# Tuning a helical minibinder against a nuclear transport factor 2 family protein

The target is a nuclear transport factor 2 family protein from Mucilaginibacter, and the sequence used here may be one domain of it.

Target sequence: MKDQIIETLTALFKGADERDWAKVKNTLAENVELDYSSMTGNPASLVSSENIITAWRGFLPGFDKTQHQLTDFYVMQNGSAAHVHYYGKADHFISDELWIVEGTYDTELIETDGKWIITKHKLNLIKQDGNMDLPAQAVARVSEQRN

The site is mostly helical, with strands and loops alongside. It offers nonpolar side chains such as Phe59, Trp99, Pro135 and Val139, polar ones such as Thr40, Asn42 and Asn51, and charged ones such as Arg57 and Asp133.

Starting binder, 75 residues: SKEEFLRELDESFDRLLERHRREGGSASQLSSAAAMSFIQVIAEHDITEEDVRELAKAFPKMSAKRAEKLAREQQ

The predicted pose of the binder on its target:
């Protein structure tokens, strides 16, 4: 049961790193409360899984490679609901340039039909390192791609 | 709509600029935050991938406007 919860979280980030959007979508509820306010300053909002994928497809492929490392999972399960606090380090590469984001996550999941799916996803930014212009470059690179 | 997207993005960049002024953030940190805000605003709107590519062309000018303003203030 807890293994399935951690597997859903792992699949989300591995799907993103592999650009496997079906894998990403399978981890998400139809609507998800997304909270990246610690980085963006924008309040949390409820968004569709389709819109999350559209947004990530417009960004992540602009990096030559991304790699998320997740550790220190603390699972708080209550019946068919779970809250997980965990640590993540994201490495983003364009050629020899690197942008690193480190933080913790607070992700909430529900169990539906024997499957754990994400309903809330919050980044708690700890630090950034490397080339801070790299995410802007990634956006530009995707905007220049055909199709 | 694209008009609503650009208005919300513009407001978001103004909030980022004010936050960085208050907290002493660098123009470099503003750049990464602005890119992530762009991605978040995309997720909040029903727009196509083609529209995202088109809107991404406006993003650098909007972001640079705030970065230049912050840099001048820090001189």
């Amino acid at each position: 049961m807890k293994d399935q919860i951690i597997e859903t979280l792992t699949a989300l980030f591995k799907g993103a790193d592999e650009r496997d959007w079906a894998k990403v979508k399978n981890t998400l509820a139809e609507n998800v409360e997304l909270d990246y306010s610690s980085m963006t300053g924008n309040p949390a909002s409820l968004v569709s899984s389709e819109n999350i994928i559209t947004a990530w497809r417009g960004f992540l492929p602009g990096f030559d490679k991304t790699q998320h490392q997740l550790t220190d999972f603390y699972v708080m399960q209550n019946g068919s609901a779970a809250h997980v606090h965990y640590y993540g380090k994201a490495d983003h590469f364009i050629s020899d340039e690197l942008w690193i984001v480190e933080g913790t996550y607070d992700t909430e999941l529900i169990e539906t039909d024997g499957k754990w799916i994400i309903t809330k996803h919050k980044l708690n930014l700890i630090k950034q390192d490397g080339n801070m212009d790299l995410p802007a470059q990634a956006v530009a690179r995707v905007s220049e791609q055909r199709n | 709509s694209k008009e609503e997207f650009l208005r919300e993005l513009d407001e978001s960049f103004d909030r980022l600029l004010e936050r960085h002024r208050r907290e002493g953030g660098s123009a470099s940190q503003l750049s990464s935050a602005a890119a992530m805000s762009f991605i978040q605003v995309i997720a909040e709107h029903d727009i196509t991938e083609e529209d995202v590519r088109e809107l991404a062309k406006a993003f650098p000018k909007m972001s640079a406007k705030r970065a230049e303003k912050l840099a001048r203030e820090q001189q």

The binder meets this site mainly through helix 2, with helices 1 and 3 and a loop also taking part. Each step mutates the best design so far and compares the variant with it. Every structure and every conclusion about binding here comes from computational prediction, not from measurement.

## Step 1: A35T+E49R+F59K

Taken as a set, A35T+E49R+F59K appears binding-neutral in the prediction. On binder helix 2, Thr35 keeps alanine's contact with target Pro135 and adds Ala136. On helix 3, Arg49 replaces a salt bridge to target Arg57 with a like-charge encounter, and Lys59 gives up phenylalanine's packing on target Ala136 and Val139. Either these losses matter little or gains offset them. The starting design stays.

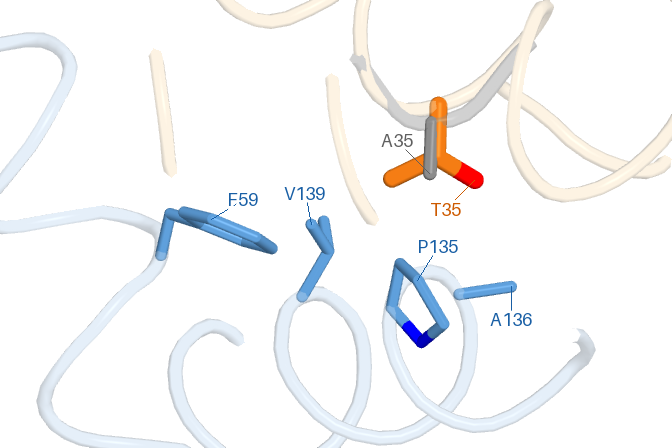
A35T near target Phe59, Pro135, Ala136 and Val139, with the old side chain gray, the new one orange and target residues blue. Only one of the repeated predictions is pictured each time, with dashes for its possible hydrogen bonds; the text goes by what most predictions agree on, which may be fewer bonds.

## Step 2: R19Q+F38G+Q40G

The R19Q+F38G+Q40G variant is predicted to be much the weaker binder and is dropped. It cannot be placed reliably on the target. Previously, binder Arg19 hydrogen-bonded to the backbone of target Ser37, binder Phe38 lay against Val139, and binder Gln40 hydrogen-bonded to Thr40 and the Pro43 backbone. The glycines remove side chains and may also loosen helix 2.

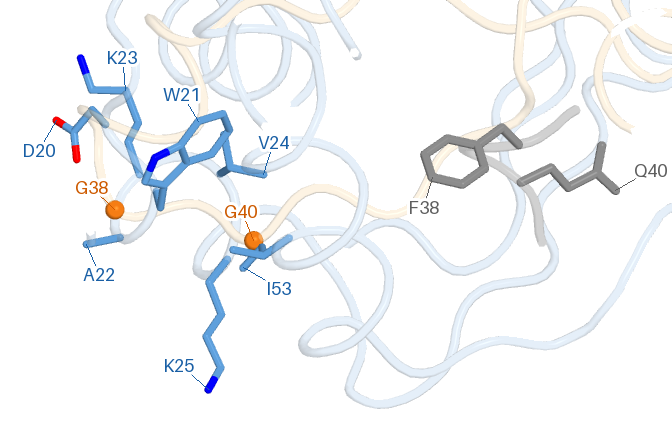
Q40G and F38G, with the variant laid onto the earlier design's pose and target Asp20 through Lys25 and Ile53 drawn.

## Step 3: V41L

So, V41L versus the best design so far: the variant is predicted to bind tighter, and it is carried forward. Binder residue 41, on helix 2, only grazes target Asn42 before and after, so its contacts do not explain the gain. Leucine favors helices more than valine does and may steady this one. Nearby, binder Gln40 now packs against target Thr40, and binder Glu44 against Val47.

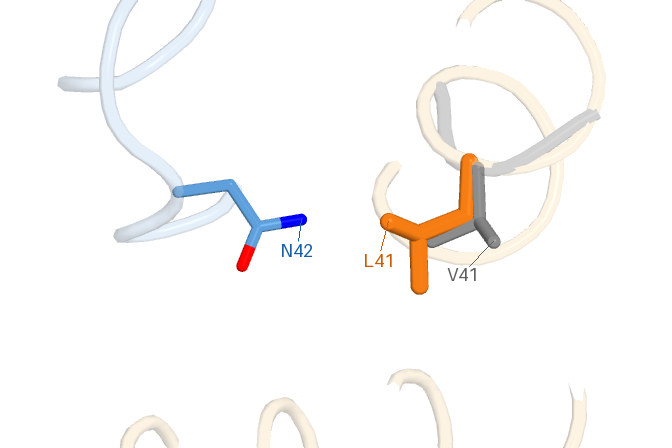
V41L beside target Asn42.

## Step 4: H45Y

Taken on its own, H45Y appears to leave predicted binding about unchanged. In the loop after helix 2, binder His45 hydrogen-bonds through its backbone to target Asn51, while Tyr45 makes no lasting contact. That bond seems dispensable. Histidine stays.

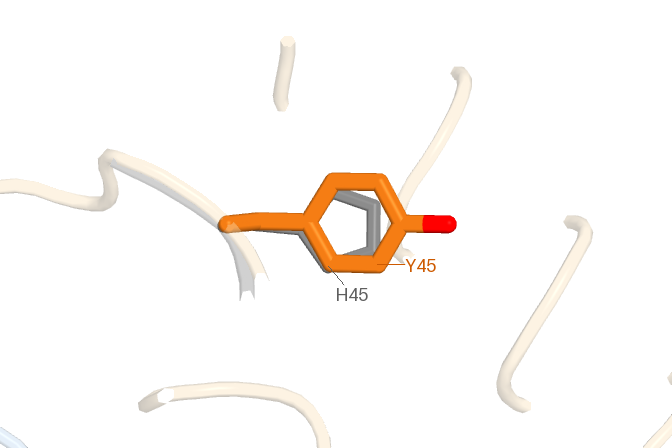
H45Y, with no target residue near enough to draw.

## Step 5: S31L+S37A+H45Y

Built from the best design so far, S31L+S37A+H45Y is expected to bind far more weakly and is discarded. No dependable binding position emerges. Binder Ser31 and Ser37, both on helix 2, had hydrogen-bonded to target Asp133 and Asn42 respectively, which leucine and alanine side chains cannot do. Since H45Y alone was neutral, suspicion falls on one or both serine mutations.

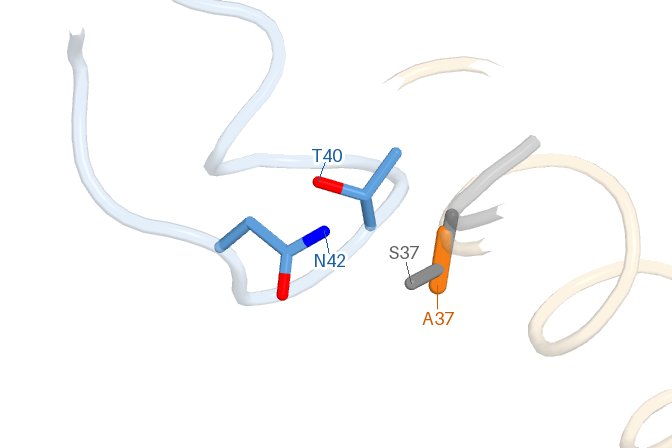
S37A beside target Thr40 and Asn42.

## Step 6: S31L+A35V+E49D

Against the best design so far, S31L+A35V+E49D is predicted to bind more weakly and is not kept. Binder Val35 extends alanine's contacts to target Phe59, and binder Asp49 preserves the salt bridge to Arg57. Binder Leu31 trades the hydrogen bond with target Asp133 for packing on Ala136, while its neighbor Ser32 loses its packing on Trp99 and Met132. Leucine may shift this end of the helix, though its effect is not isolated.

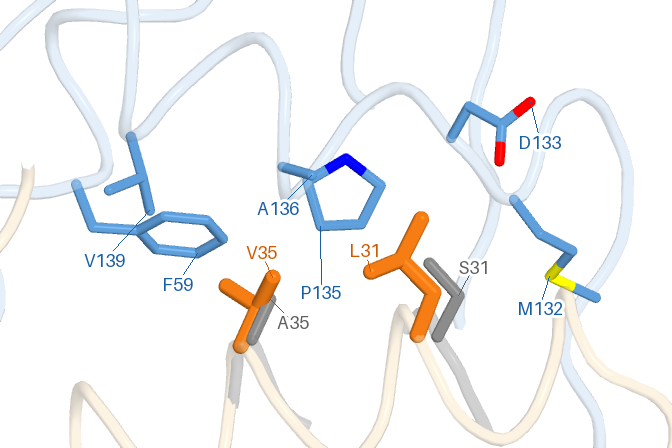
A35V and S31L among target Phe59, Met132, Asp133, Pro135, Ala136 and Val139.

## Step 7: S32N+D46Y+R53Y

Together, S32N+D46Y+R53Y appears to strongly disfavor binding in the model, so it is set aside. Binder Asn32 retains serine's hydrogen bond to target Gln128 but no longer rests on Trp99. In the binder loop, Tyr46 loses aspartate's hydrogen bond to target Asn51. On helix 3, Tyr53 keeps contact with target Arg146 and exchanges Ser143 for Val142. Any of these could contribute.

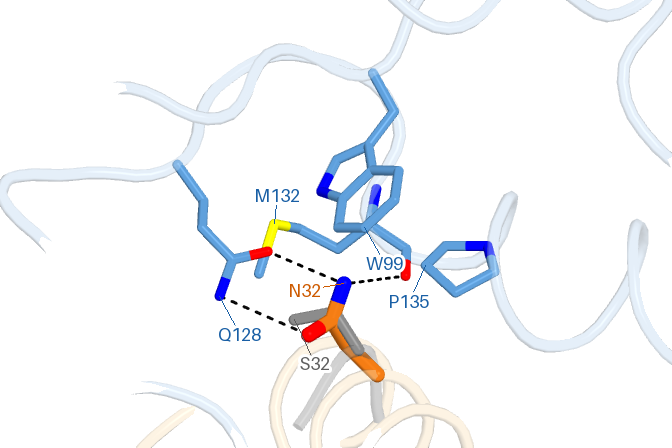
S32N near target Trp99, Gln128, Met132 and Pro135.

## Step 8: L16I

The L16I variant is predicted to be neither stronger nor weaker than the best design so far, and leucine remains. On binder helix 1, Leu16 packs against target Thr40, whereas isoleucine only brushes it. Close packing here seems to contribute little.

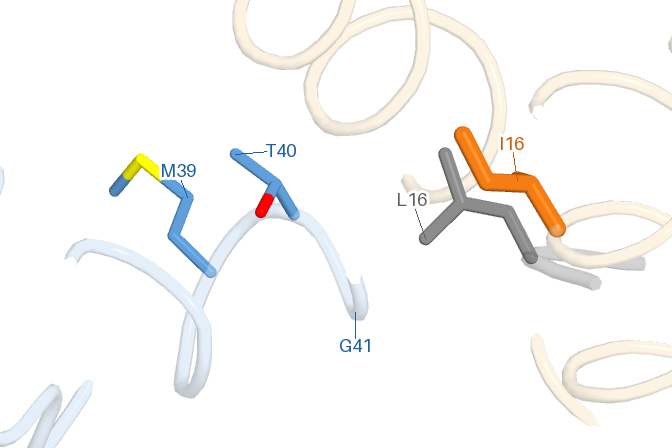
L16I near target Met39, Thr40 and Gly41.

## Step 9: S12R+F38I+I39V

So, S12R+F38I+I39V versus the best design so far: the variant has weaker predicted binding and is dropped. On binder helix 1, Arg12 lies against target Asn42 without serine's hydrogen bond, and Arg15 loses its bond to the same residue. Binder Ile38 misses target Val139, which phenylalanine reached. Binder Val39 still meets target Ala55 and Phe59, making the other two mutations likelier causes.

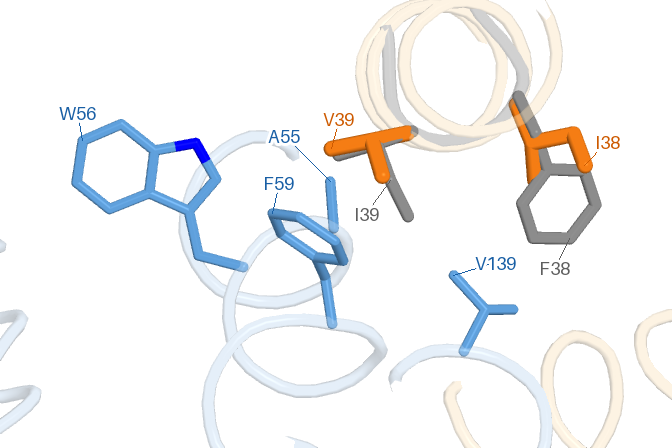
I39V and F38I near target Ala55, Trp56, Phe59 and Val139.

## Step 10: R19P+E49K+A56V

In combination, R19P+E49K+A56V appears to lower predicted binding sharply and is not retained. Binder Val56 packs more fully than alanine on target Val139 and Ser143. However, binder Lys49 forfeits the salt bridge to Arg57, and binder Pro19 loses the bond to the target's Ser37 backbone. Step 1 tolerated a positive charge at 49, so proline disrupting helix 1 is a plausible cause.

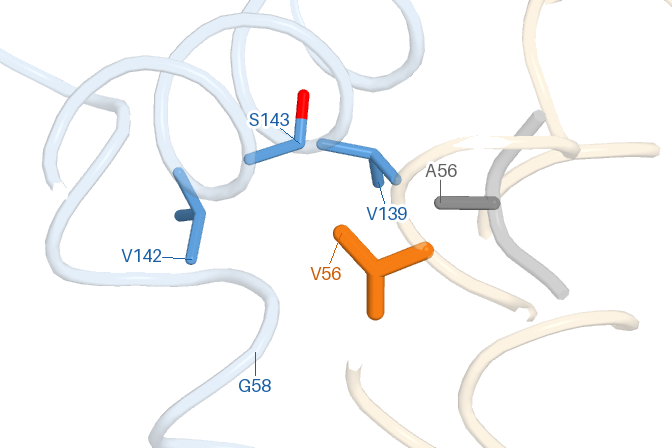
A56V near target Gly58, Val139, Val142 and Ser143.

## Step 11: A35K+F38H+L41M

Made from the best design so far, A35K+F38H+L41M is modelled as a far weaker binder and is discarded. Binder Lys35 still meets target Pro135 and Ala136, but brings a charge to a nonpolar patch, which may be costly. Binder His38 loses the contact with target Val139. Binder Met41 skims Asn42 as leucine did, though it replaces the residue that helped in step 3.

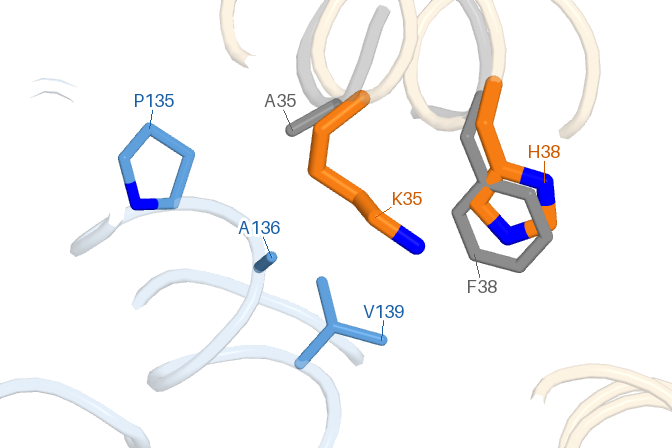
A35K and F38H near target Pro135, Ala136 and Val139.

## Step 12: A35V+I39V+P60L

Compared with the best design so far, A35V+I39V+P60L is predicted to bind tighter, and all three mutations are carried forward. On binder helix 3, Pro60 had no stable target contact, whereas Leu60 settles against Ala136, Val139 and Ala140. Binder Val35 again reaches target Phe59, and binder Val39 holds Ala55 and Phe59. Better nonpolar coverage may outweigh the hydrogen bonds lost by binder Ser12 and Ser31. Each valine appeared earlier in a weaker variant, which hints at P60L without isolating it.

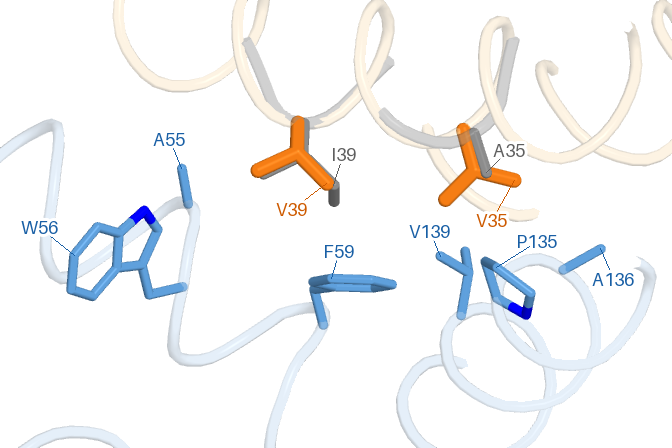
I39V and A35V among target Ala55, Trp56, Phe59, Pro135, Ala136 and Val139.

## Step 13: S12A+S32Y+V35I

Taken as a group, S12A+S32Y+V35I appears to weaken predicted binding greatly and is dropped. Binder residue 12 scarcely meets target Asn42 either way. Binder Tyr32 adds packing on target Met39 but loses the hydrogen bond to Gln128, and binder Ile35 extends to Val139. Meanwhile, binder Met36 loses contact with target Tyr36. The bulkier side chains may prevent helix 2 from seating closely.

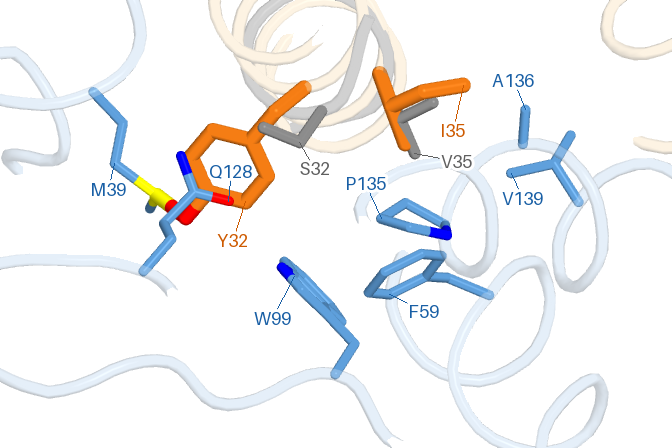
S32Y and V35I among target Met39, Phe59, Trp99, Gln128, Pro135, Ala136 and Val139.

## Step 14: Q29A+I47K+L60R

The Q29A+I47K+L60R variant is expected to bind about as well as the best design so far, which stays. Binder Ala29 gives up glutamine's packing on target Met132, and binder residue 47 remains only lightly in touch with Thr54. Binder Arg60 keeps target Ala140 and swaps leucine's other packing for a salt bridge to Glu144, possibly an even trade.

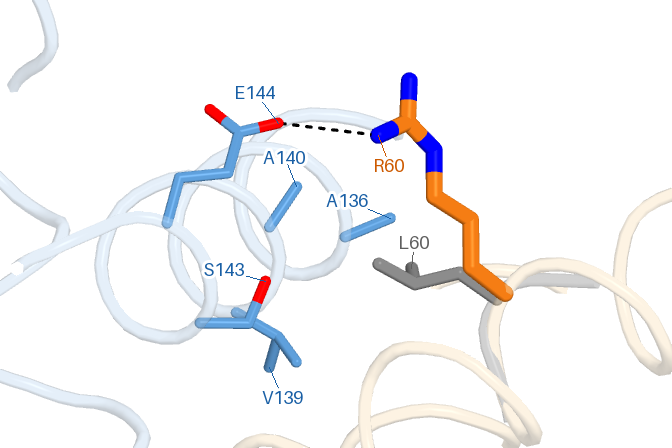
L60R near target Ala136, Val139, Ala140, Ser143 and Glu144.

## Step 15: D46S+A56I+F59V

So, D46S+A56I+F59V versus the best design so far: they are predicted to bind about the same, and nothing is carried forward. Binder Ser46 loses the hydrogen bond to target Asn51, and binder Val59 loses phenylalanine's faint contact with Val139. Binder Ile56 packs on target Val139 and Ser143, which may compensate.

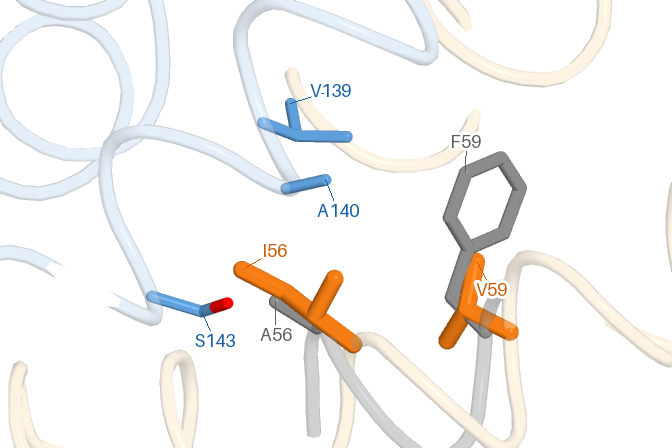
A56I and F59V near target Val139, Ala140 and Ser143.

## Step 16: S31N+H45R+R53Q

As a set, S31N+H45R+R53Q appears neutral for predicted binding and is not adopted. Binder Asn31 restores a hydrogen bond to target Asp133, and binder Arg45 preserves the backbone bond to Asn51. Binder Gln53 keeps arginine's contacts with target Ser143 and the Gln145 backbone, but not the Arg146 backbone. These positions seem to accept other polar side chains.

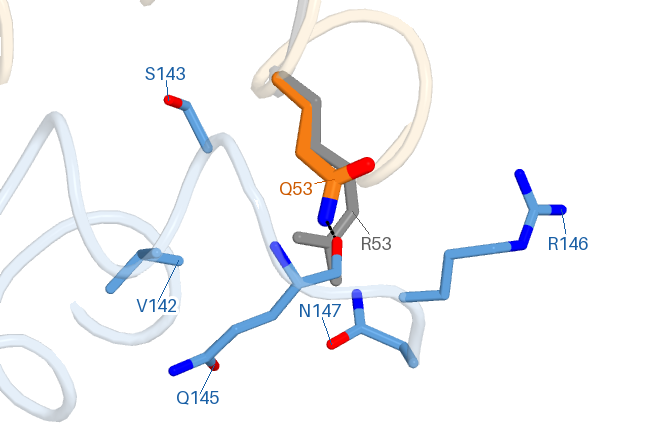
R53Q near target Val142, Ser143, Gln145, Arg146 and Asn147.

## Step 17: A33R+I47F+E49D

Built from the best design so far, A33R+I47F+E49D is predicted to be the stronger binder and is kept. On binder helix 2, Ala33 hardly reached the target. Arg33 packs along target Met39 and hydrogen-bonds to the backbone of Ser38 and Met39, using both its long stem and its polar tip. Binder Phe47 only grazes target Thr54, as isoleucine did, and binder Asp49 maintains the salt bridge to Arg57. Arginine offers the clearest explanation, although it is never tested alone.

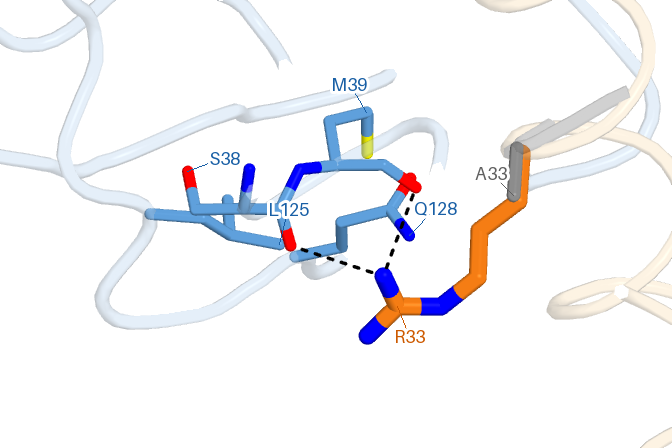
A33R near target Ser38, Met39, Leu125 and Gln128.

## The resulting design

The overall best carries A33R+A35V+I39V+V41L+I47F+E49D+P60L. Its predicted binding is far better than the starting design's, and its interface is modelled with confidence.

Final sequence: SKEEFLRELDESFDRLLERHRREGGSASQLSSRAVMSFVQLIAEHDFTDEDVRELAKAFLKMSAKRAEKLAREQQ

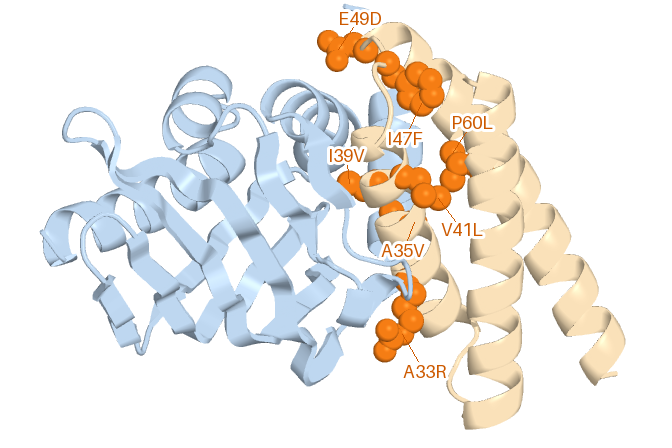
The final complex, with the target pale blue, the binder pale orange and side chains that differ from the start as orange spheres.

## What this target wants from a binder

The predictions favor a closely seated helix 2 with a nonpolar center. Binder Val35, Met36 and Val39 surround target Phe59, with Met36 also reaching Tyr36, Met39 and Trp99. Leucine at binder position 41 helps, perhaps indirectly. Binder position 60 suits a side chain that reaches the target helix around Ala140, either leucine or, apparently, arginine.

Around this center, the favored design is polar. Binder Ser32 bonds to target Gln128, Arg33 to the Ser38 and Met39 backbone, Ser37 to Asn42, and Gln40 to Thr40. An acidic residue at binder position 49 pairs with target Arg57, though that bridge does not seem essential.

The predictions discourage glycine or proline within helices 1 and 2, leucine at binder position 31, larger residues at 32, lysine at 35 and replacement of Phe38. These cautions come from combined mutations, so individual blame remains uncertain.